Biochemist: The target is an XRE family transcriptional regulator from Hyphomicrobiales: MTPEQCRAARGWLDWSQDNLASAAHVSLSTVRDFEKSRHVPIANNLAAMEAALEMQGIVFVDDGGTYGITYAKPEKEQGALDGIN

The starting antibody Fv, numbered sequentially along each chain, is: VH: EVQLVESGGGLVQPGGSLRLSCAASGFTFSDYVMNWVRQAPGKGLEWVGFIAIKKFNYTTEYSTSVKGRFTISRDNSKNTLYLQMNSLRAEDTAVYYCARSYYGFSFSFWGQGTLVTVSS VL: DIQMTQSPSSLSASVGDRVTITCRASSSVKFVHWYQQKPGKAPKLLIYDASSLQSGVPSRFSGSGSGTDYTLTISSLQPEDFATYYCQQTSIVPLTFGQGTKLEIK

Structural biologist: All the structures and outcomes here are computed predictions, untested by experiment.

Biochemist: What happens with heavy V33→D and heavy Y102→R?

Structural biologist: V33 has no lasting target contact, while Y102 rests against target P74 and E77 and hydrogen-bonds to the E77 backbone. The variant is a far poorer predicted binder and cannot be placed reliably on the target. Losing the ring against proline may matter, but the edits aren't separated.

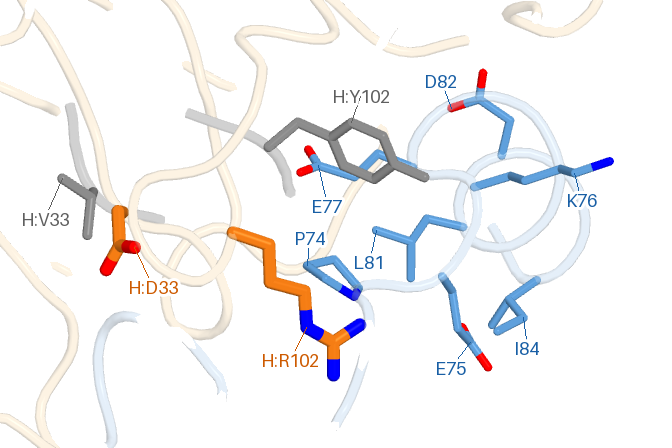
Heavy Y102→R and V33→D are shown with target residues including P74 and E77, with old side chains gray, new ones orange and target residues blue. In every panel, a dashed line is a polar contact in that particular model; the text counts only contacts that most of the models share.

Biochemist: And heavy S101→I with light D49→L?

Structural biologist: S101 makes no steady contact, and D49 forms a salt bridge with target K73. This gives a much poorer predicted binder, of uncertain placement. Leucine cannot pair with lysine's charge, a plausible cause, though isoleucine could also crowd CDR-H3.

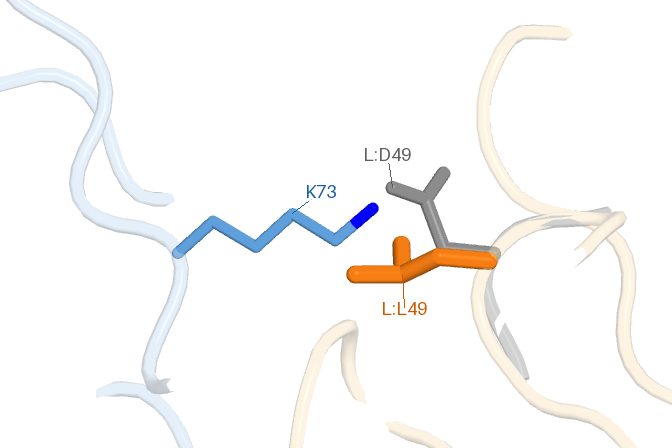
Light D49→L is overlaid on the parent's pose with target K73.

Biochemist: What about heavy Y103→T and light I92→Y?

Structural biologist: Y103, in CDR-H3, lies against target Y71, K73 and P74, while I92, in CDR-L3, grazes target W15 and N19. The predicted binder is far poorer, with no dependable pose. Threonine is probably too short to cover the same surface as tyrosine.

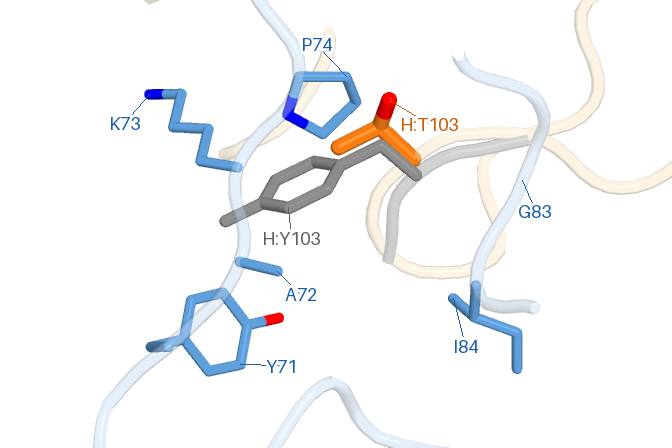
Heavy Y103→T is overlaid on the parent's pose near target Y71, K73 and P74.

Biochemist: The next step pairs heavy D31→L with light Y48→H.

Structural biologist: D31 has no regular target partner, and framework Y48 hydrogen-bonds to the backbone of target E75. The pair makes a much poorer predicted binder whose contacts are unresolved. The shorter histidine may fail to reach that backbone.

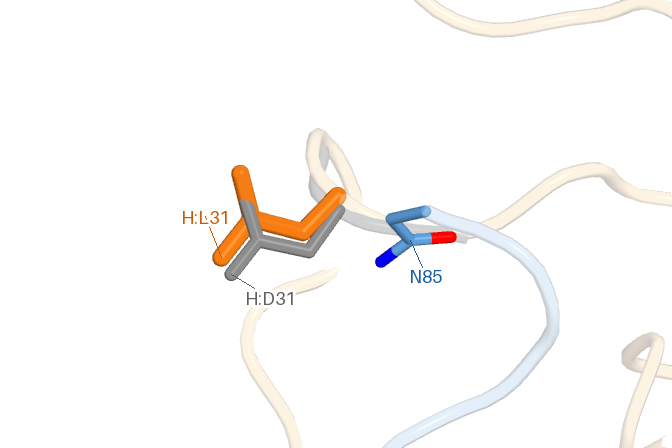
Heavy D31→L is superposed on the parent's pose with target N85.

Biochemist: How do heavy F109→A and light S28→D fare?

Structural biologist: F109 brushes target E77, and S28 hydrogen-bonds to target D14. This is a far poorer predicted binder, without a trustworthy pose. The new aspartate may repel D14, and alanine may leave the base of CDR-H3 unsupported.

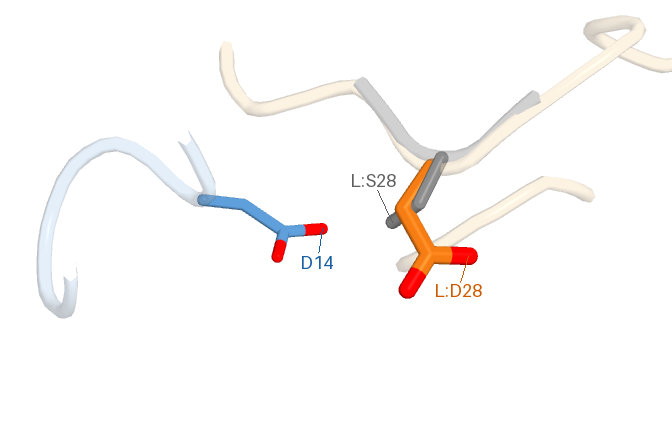
Light S28→D is superposed on the parent's pose with target D14.

Biochemist: Suppose the edits are heavy Y102→H and light F31→Y.

Structural biologist: Y102 covers target P74 and E77, and F31 sits against target L13 and Y71. Although both stay aromatic, the result is a much poorer predicted binder that cannot be positioned with confidence. Histidine offers less surface, and an added hydroxyl may suit the greasy L13 patch badly.

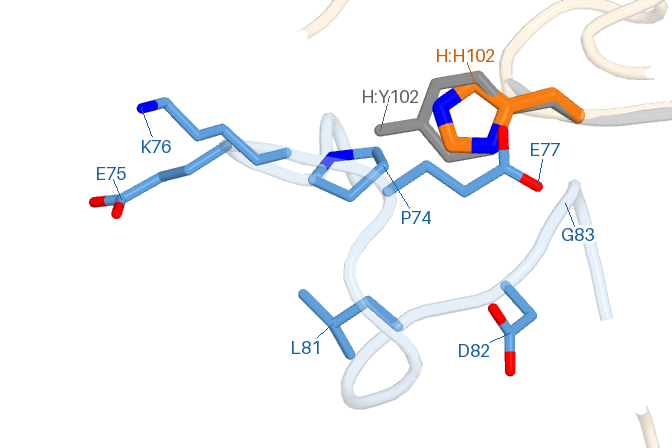
Heavy Y102→H is laid over the parent's pose near target P74 and E77.

Biochemist: What of heavy K55→I with light S55→D?

Structural biologist: Heavy K55 only skims target E54, and light S55 target Q78. The variant is a far poorer predicted binder, its placement unclear. Such faint contacts explain little, though both edits make the binder more negative, which an acidic site might resist.

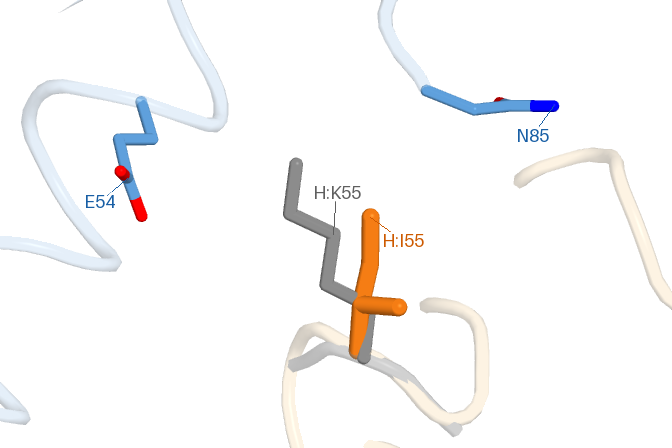
Heavy K55→I is laid over the parent's pose with target E54 and N85.

Biochemist: And heavy D31→I with light S28→A?

Structural biologist: D31 lacks a steady contact, while S28 has its hydrogen bond to target D14. A much poorer predicted binder results, with no reliable pose. Alanine cannot make that bond, but both variants that replace D31 also do badly, so either edit could be responsible.

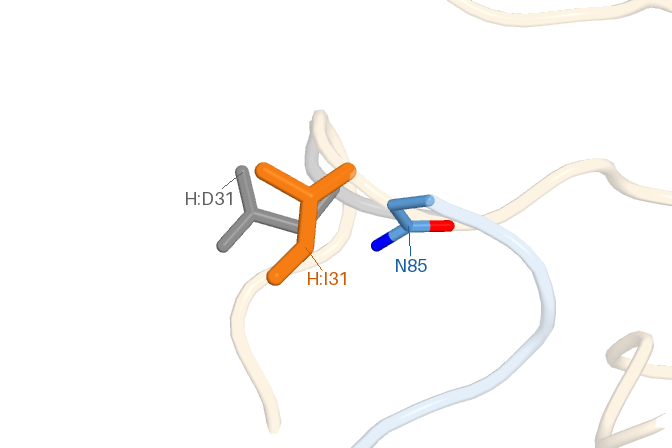
Heavy D31→I is overlaid on the parent's pose with target N85.

Biochemist: How about heavy Y103→S and light I92→F?

Structural biologist: Y103 spans target Y71, K73 and P74, and I92 just reaches target W15 and N19. Again the predicted binder is far poorer and its geometry uncertain. As with threonine and tyrosine earlier, the cause could be the lost heavy-chain ring, the added light-chain bulk, or both.

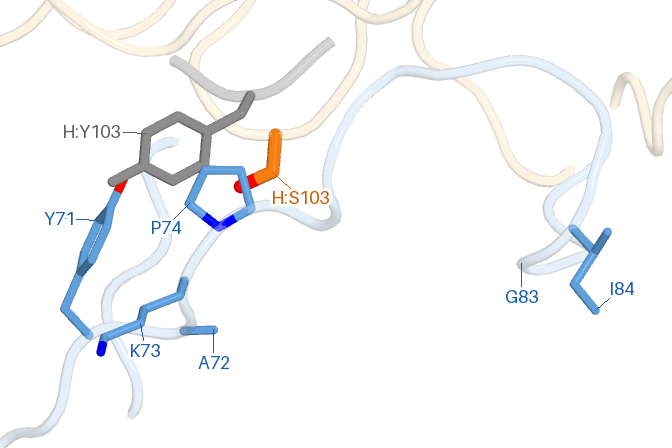
Heavy Y103→S is shown near target Y71, K73 and P74.

Biochemist: What do heavy Y103→W and light D49→N do?

Structural biologist: Both old residues meet target K73, Y103 through its ring and D49 through its charge. They give way to a much poorer predicted binder with no settled pose. Asparagine forfeits the salt bridge, and tryptophan may be too large.

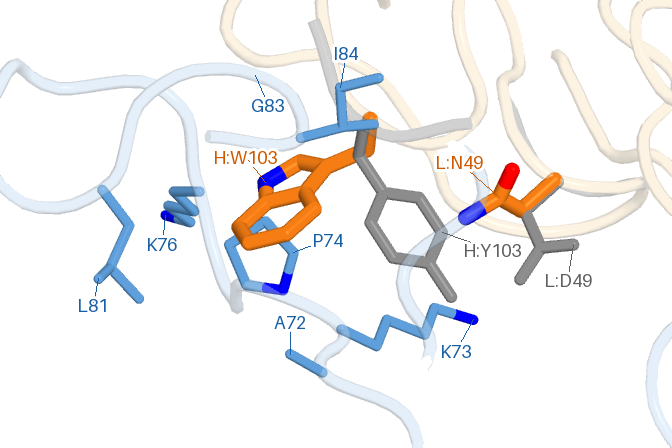
Heavy Y103→W and light D49→N are superposed on the parent's pose near target A72, K73 and P74.

Biochemist: Then light I92→L with light V93→Y?

Structural biologist: In the parent, still the starting design, I92 grazes target W15 and N19, and V93 has no lasting contact. This is a better predicted binder and becomes the parent. L92 now nestles against W15 and N19, and Y93 against target A23. The pose shifts, bringing heavy Y103 onto target G57 and bonding the light T90 backbone to target Q56. Target E77 loses its salt bridge with heavy R100, packing with heavy Y102 and hydrogen bond with heavy S108. Leucine's different branching and tyrosine's reach probably improve the fit of CDR-L3, but neither can be credited alone.

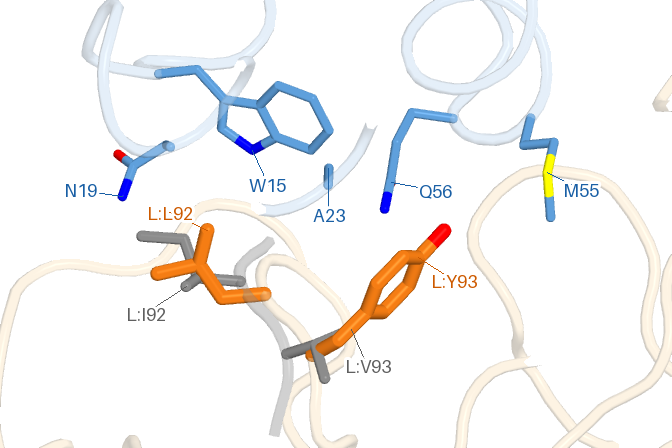
Light I92→L and V93→Y are shown near target W15, N19 and A23.

Biochemist: On that parent, what follows from heavy A52→S and heavy G104→Q?

Structural biologist: A52 leans on target M55, and G104 brushes target M55 and Q56. The variant is a comparable predicted binder, so neither edit is kept. S52 still meets M55, and Q104 hydrogen-bonds to target Y71. A shift restores the heavy R100 and Y102 contacts with target E77, but loses the recent G57 and Q56 contacts and light Y48's packing against target P74. Gains and losses may cancel.

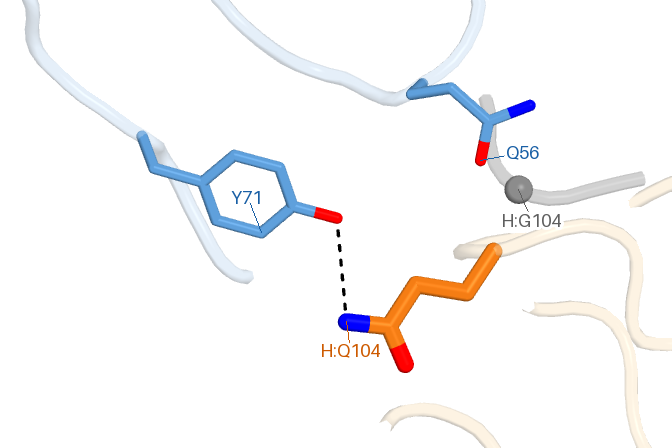
Heavy G104→Q is shown with target Q56 and Y71.

Biochemist: And light F31→Y with light L92→F?

Structural biologist: F31 contacts target L13, Q56 and Y71, and L92 contacts target W15 and N19. This step yields a far poorer predicted binder, not reliably placed. Each new residue appears in an earlier poor variant, hinting that the hydroxyl at 31 or the ring at 92 fits badly.

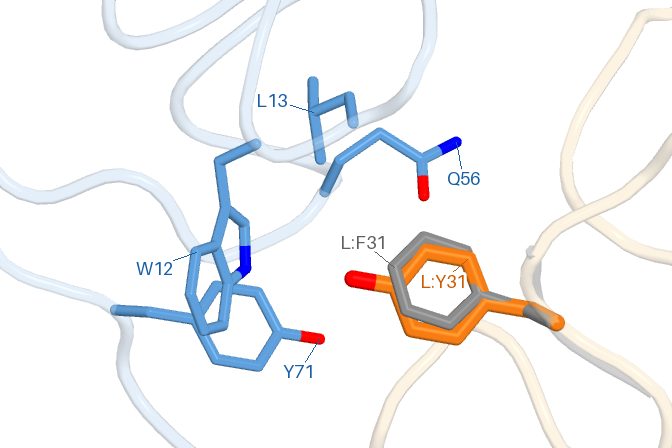
Light F31→Y is overlaid on the parent's pose with target W12, L13, Q56 and Y71.

Biochemist: What happens with heavy F56→G and heavy F105→D?

Structural biologist: F56 lies across target A51, E54 and M55, and F105 also presses on M55. The predicted binder is much poorer. It adopts a different pose, where G56 scarcely reaches M55 and D105 forms a salt bridge with target K73. That charge pair apparently cannot replace two rings around a hydrophobic methionine.

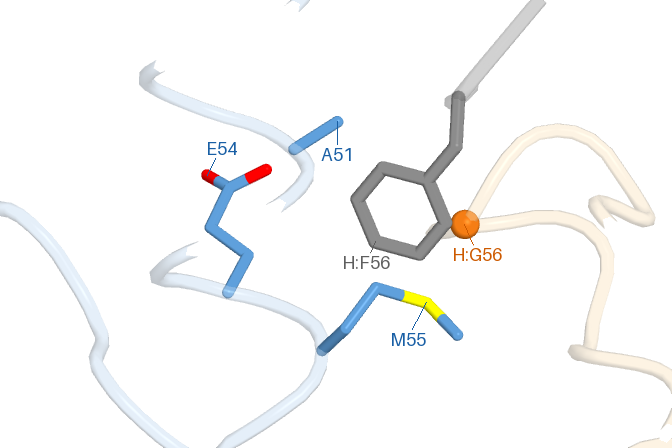
Heavy F56→G is shown with target A51, E54 and M55.

Biochemist: What about light F31→I and light Y93→L?

Structural biologist: F31 rests on target L13, Q56 and Y71, and Y93 on target A23. The outcome is a far poorer predicted binder with an undetermined pose. Branched aliphatic side chains may not reproduce the reach and flat faces of the rings.

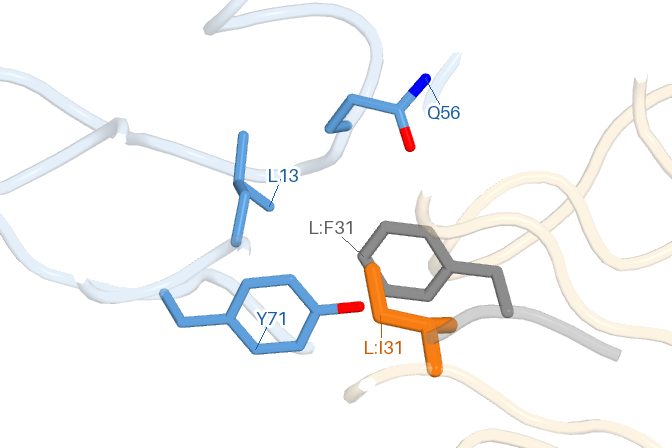
Light F31→I is shown with target L13, Q56 and Y71.

Biochemist: And heavy G104→Q with light L95→F?

Structural biologist: G104 skims target M55 and Q56, and L95 has no steady contact. The variant is a better predicted binder, and both edits are kept. Q104 again hydrogen-bonds to target Y71, while F95 finds no regular partner. The pose shifts so that heavy F27 and T28 engage target Q78, while heavy Y103 loses packing against target G57 and A72, and light Y48 against target P74. Since Q104 brings no gain alongside heavy S52, F95 may help indirectly, perhaps where the chains meet, or S52 may mask a benefit. The contacts don't settle it.

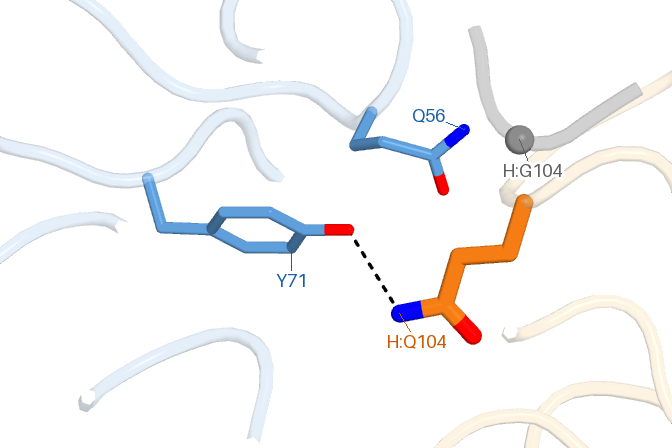
Heavy G104→Q is drawn with target Q56 and Y71.

Biochemist: Which design is best overall?

Structural biologist: The one carrying heavy G104→Q and light I92→L, V93→Y and L95→F. It is a far better predicted binder than the start, with a confidently modelled interface: VH: EVQLVESGGGLVQPGGSLRLSCAASGFTFSDYVMNWVRQAPGKGLEWVGFIAIKKFNYTTEYSTSVKGRFTISRDNSKNTLYLQMNSLRAEDTAVYYCARSYYQFSFSFWGQGTLVTVSS VL: DIQMTQSPSSLSASVGDRVTITCRASSSVKFVHWYQQKPGKAPKLLIYDASSLQSGVPSRFSGSGSGTDYTLTISSLQPEDFATYYCQQTSLYPFTFGQGTKLEIK

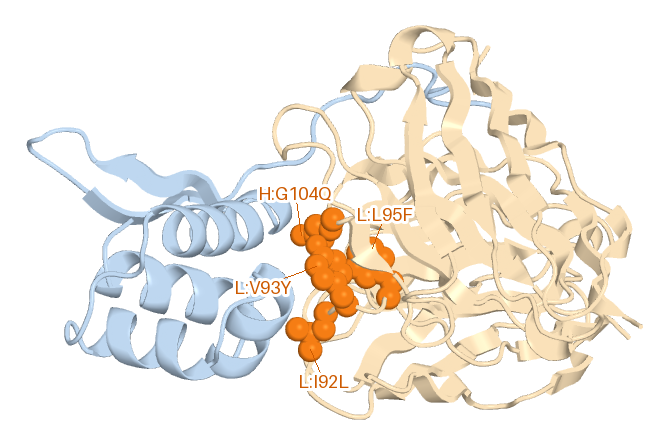
The whole final complex shows the target in pale blue, the binder in pale orange and the side chains that differ from the start as orange spheres.

Biochemist: So what does this target want from a binder?

Structural biologist: The predictions favor aromatic cover: heavy F50, F56 and F105 around target M55, heavy Y102 and Y103 along target K73 to E77, and light F31 on target L13 and Y71. In CDR-L3 they favor leucine at 92 against target W15 and N19, together with tyrosine at 93, which finally meets target A23 and hydrogen-bonds to target Q56.

Polar partners complete the modelled interface. Heavy Q104, favored in company with light F95, bonds to target Y71. Heavy R100 and S108 hold target E77, and heavy T28 and Y32 hold target Q78.

The predictions disfavor variants that shrink the contacting rings, put tyrosine at light 31 or a ring at light 92, replace light S28 or D49, or add negative charge near the target's acidic residues. All edits come in pairs, so these preferences for single positions remain inferences.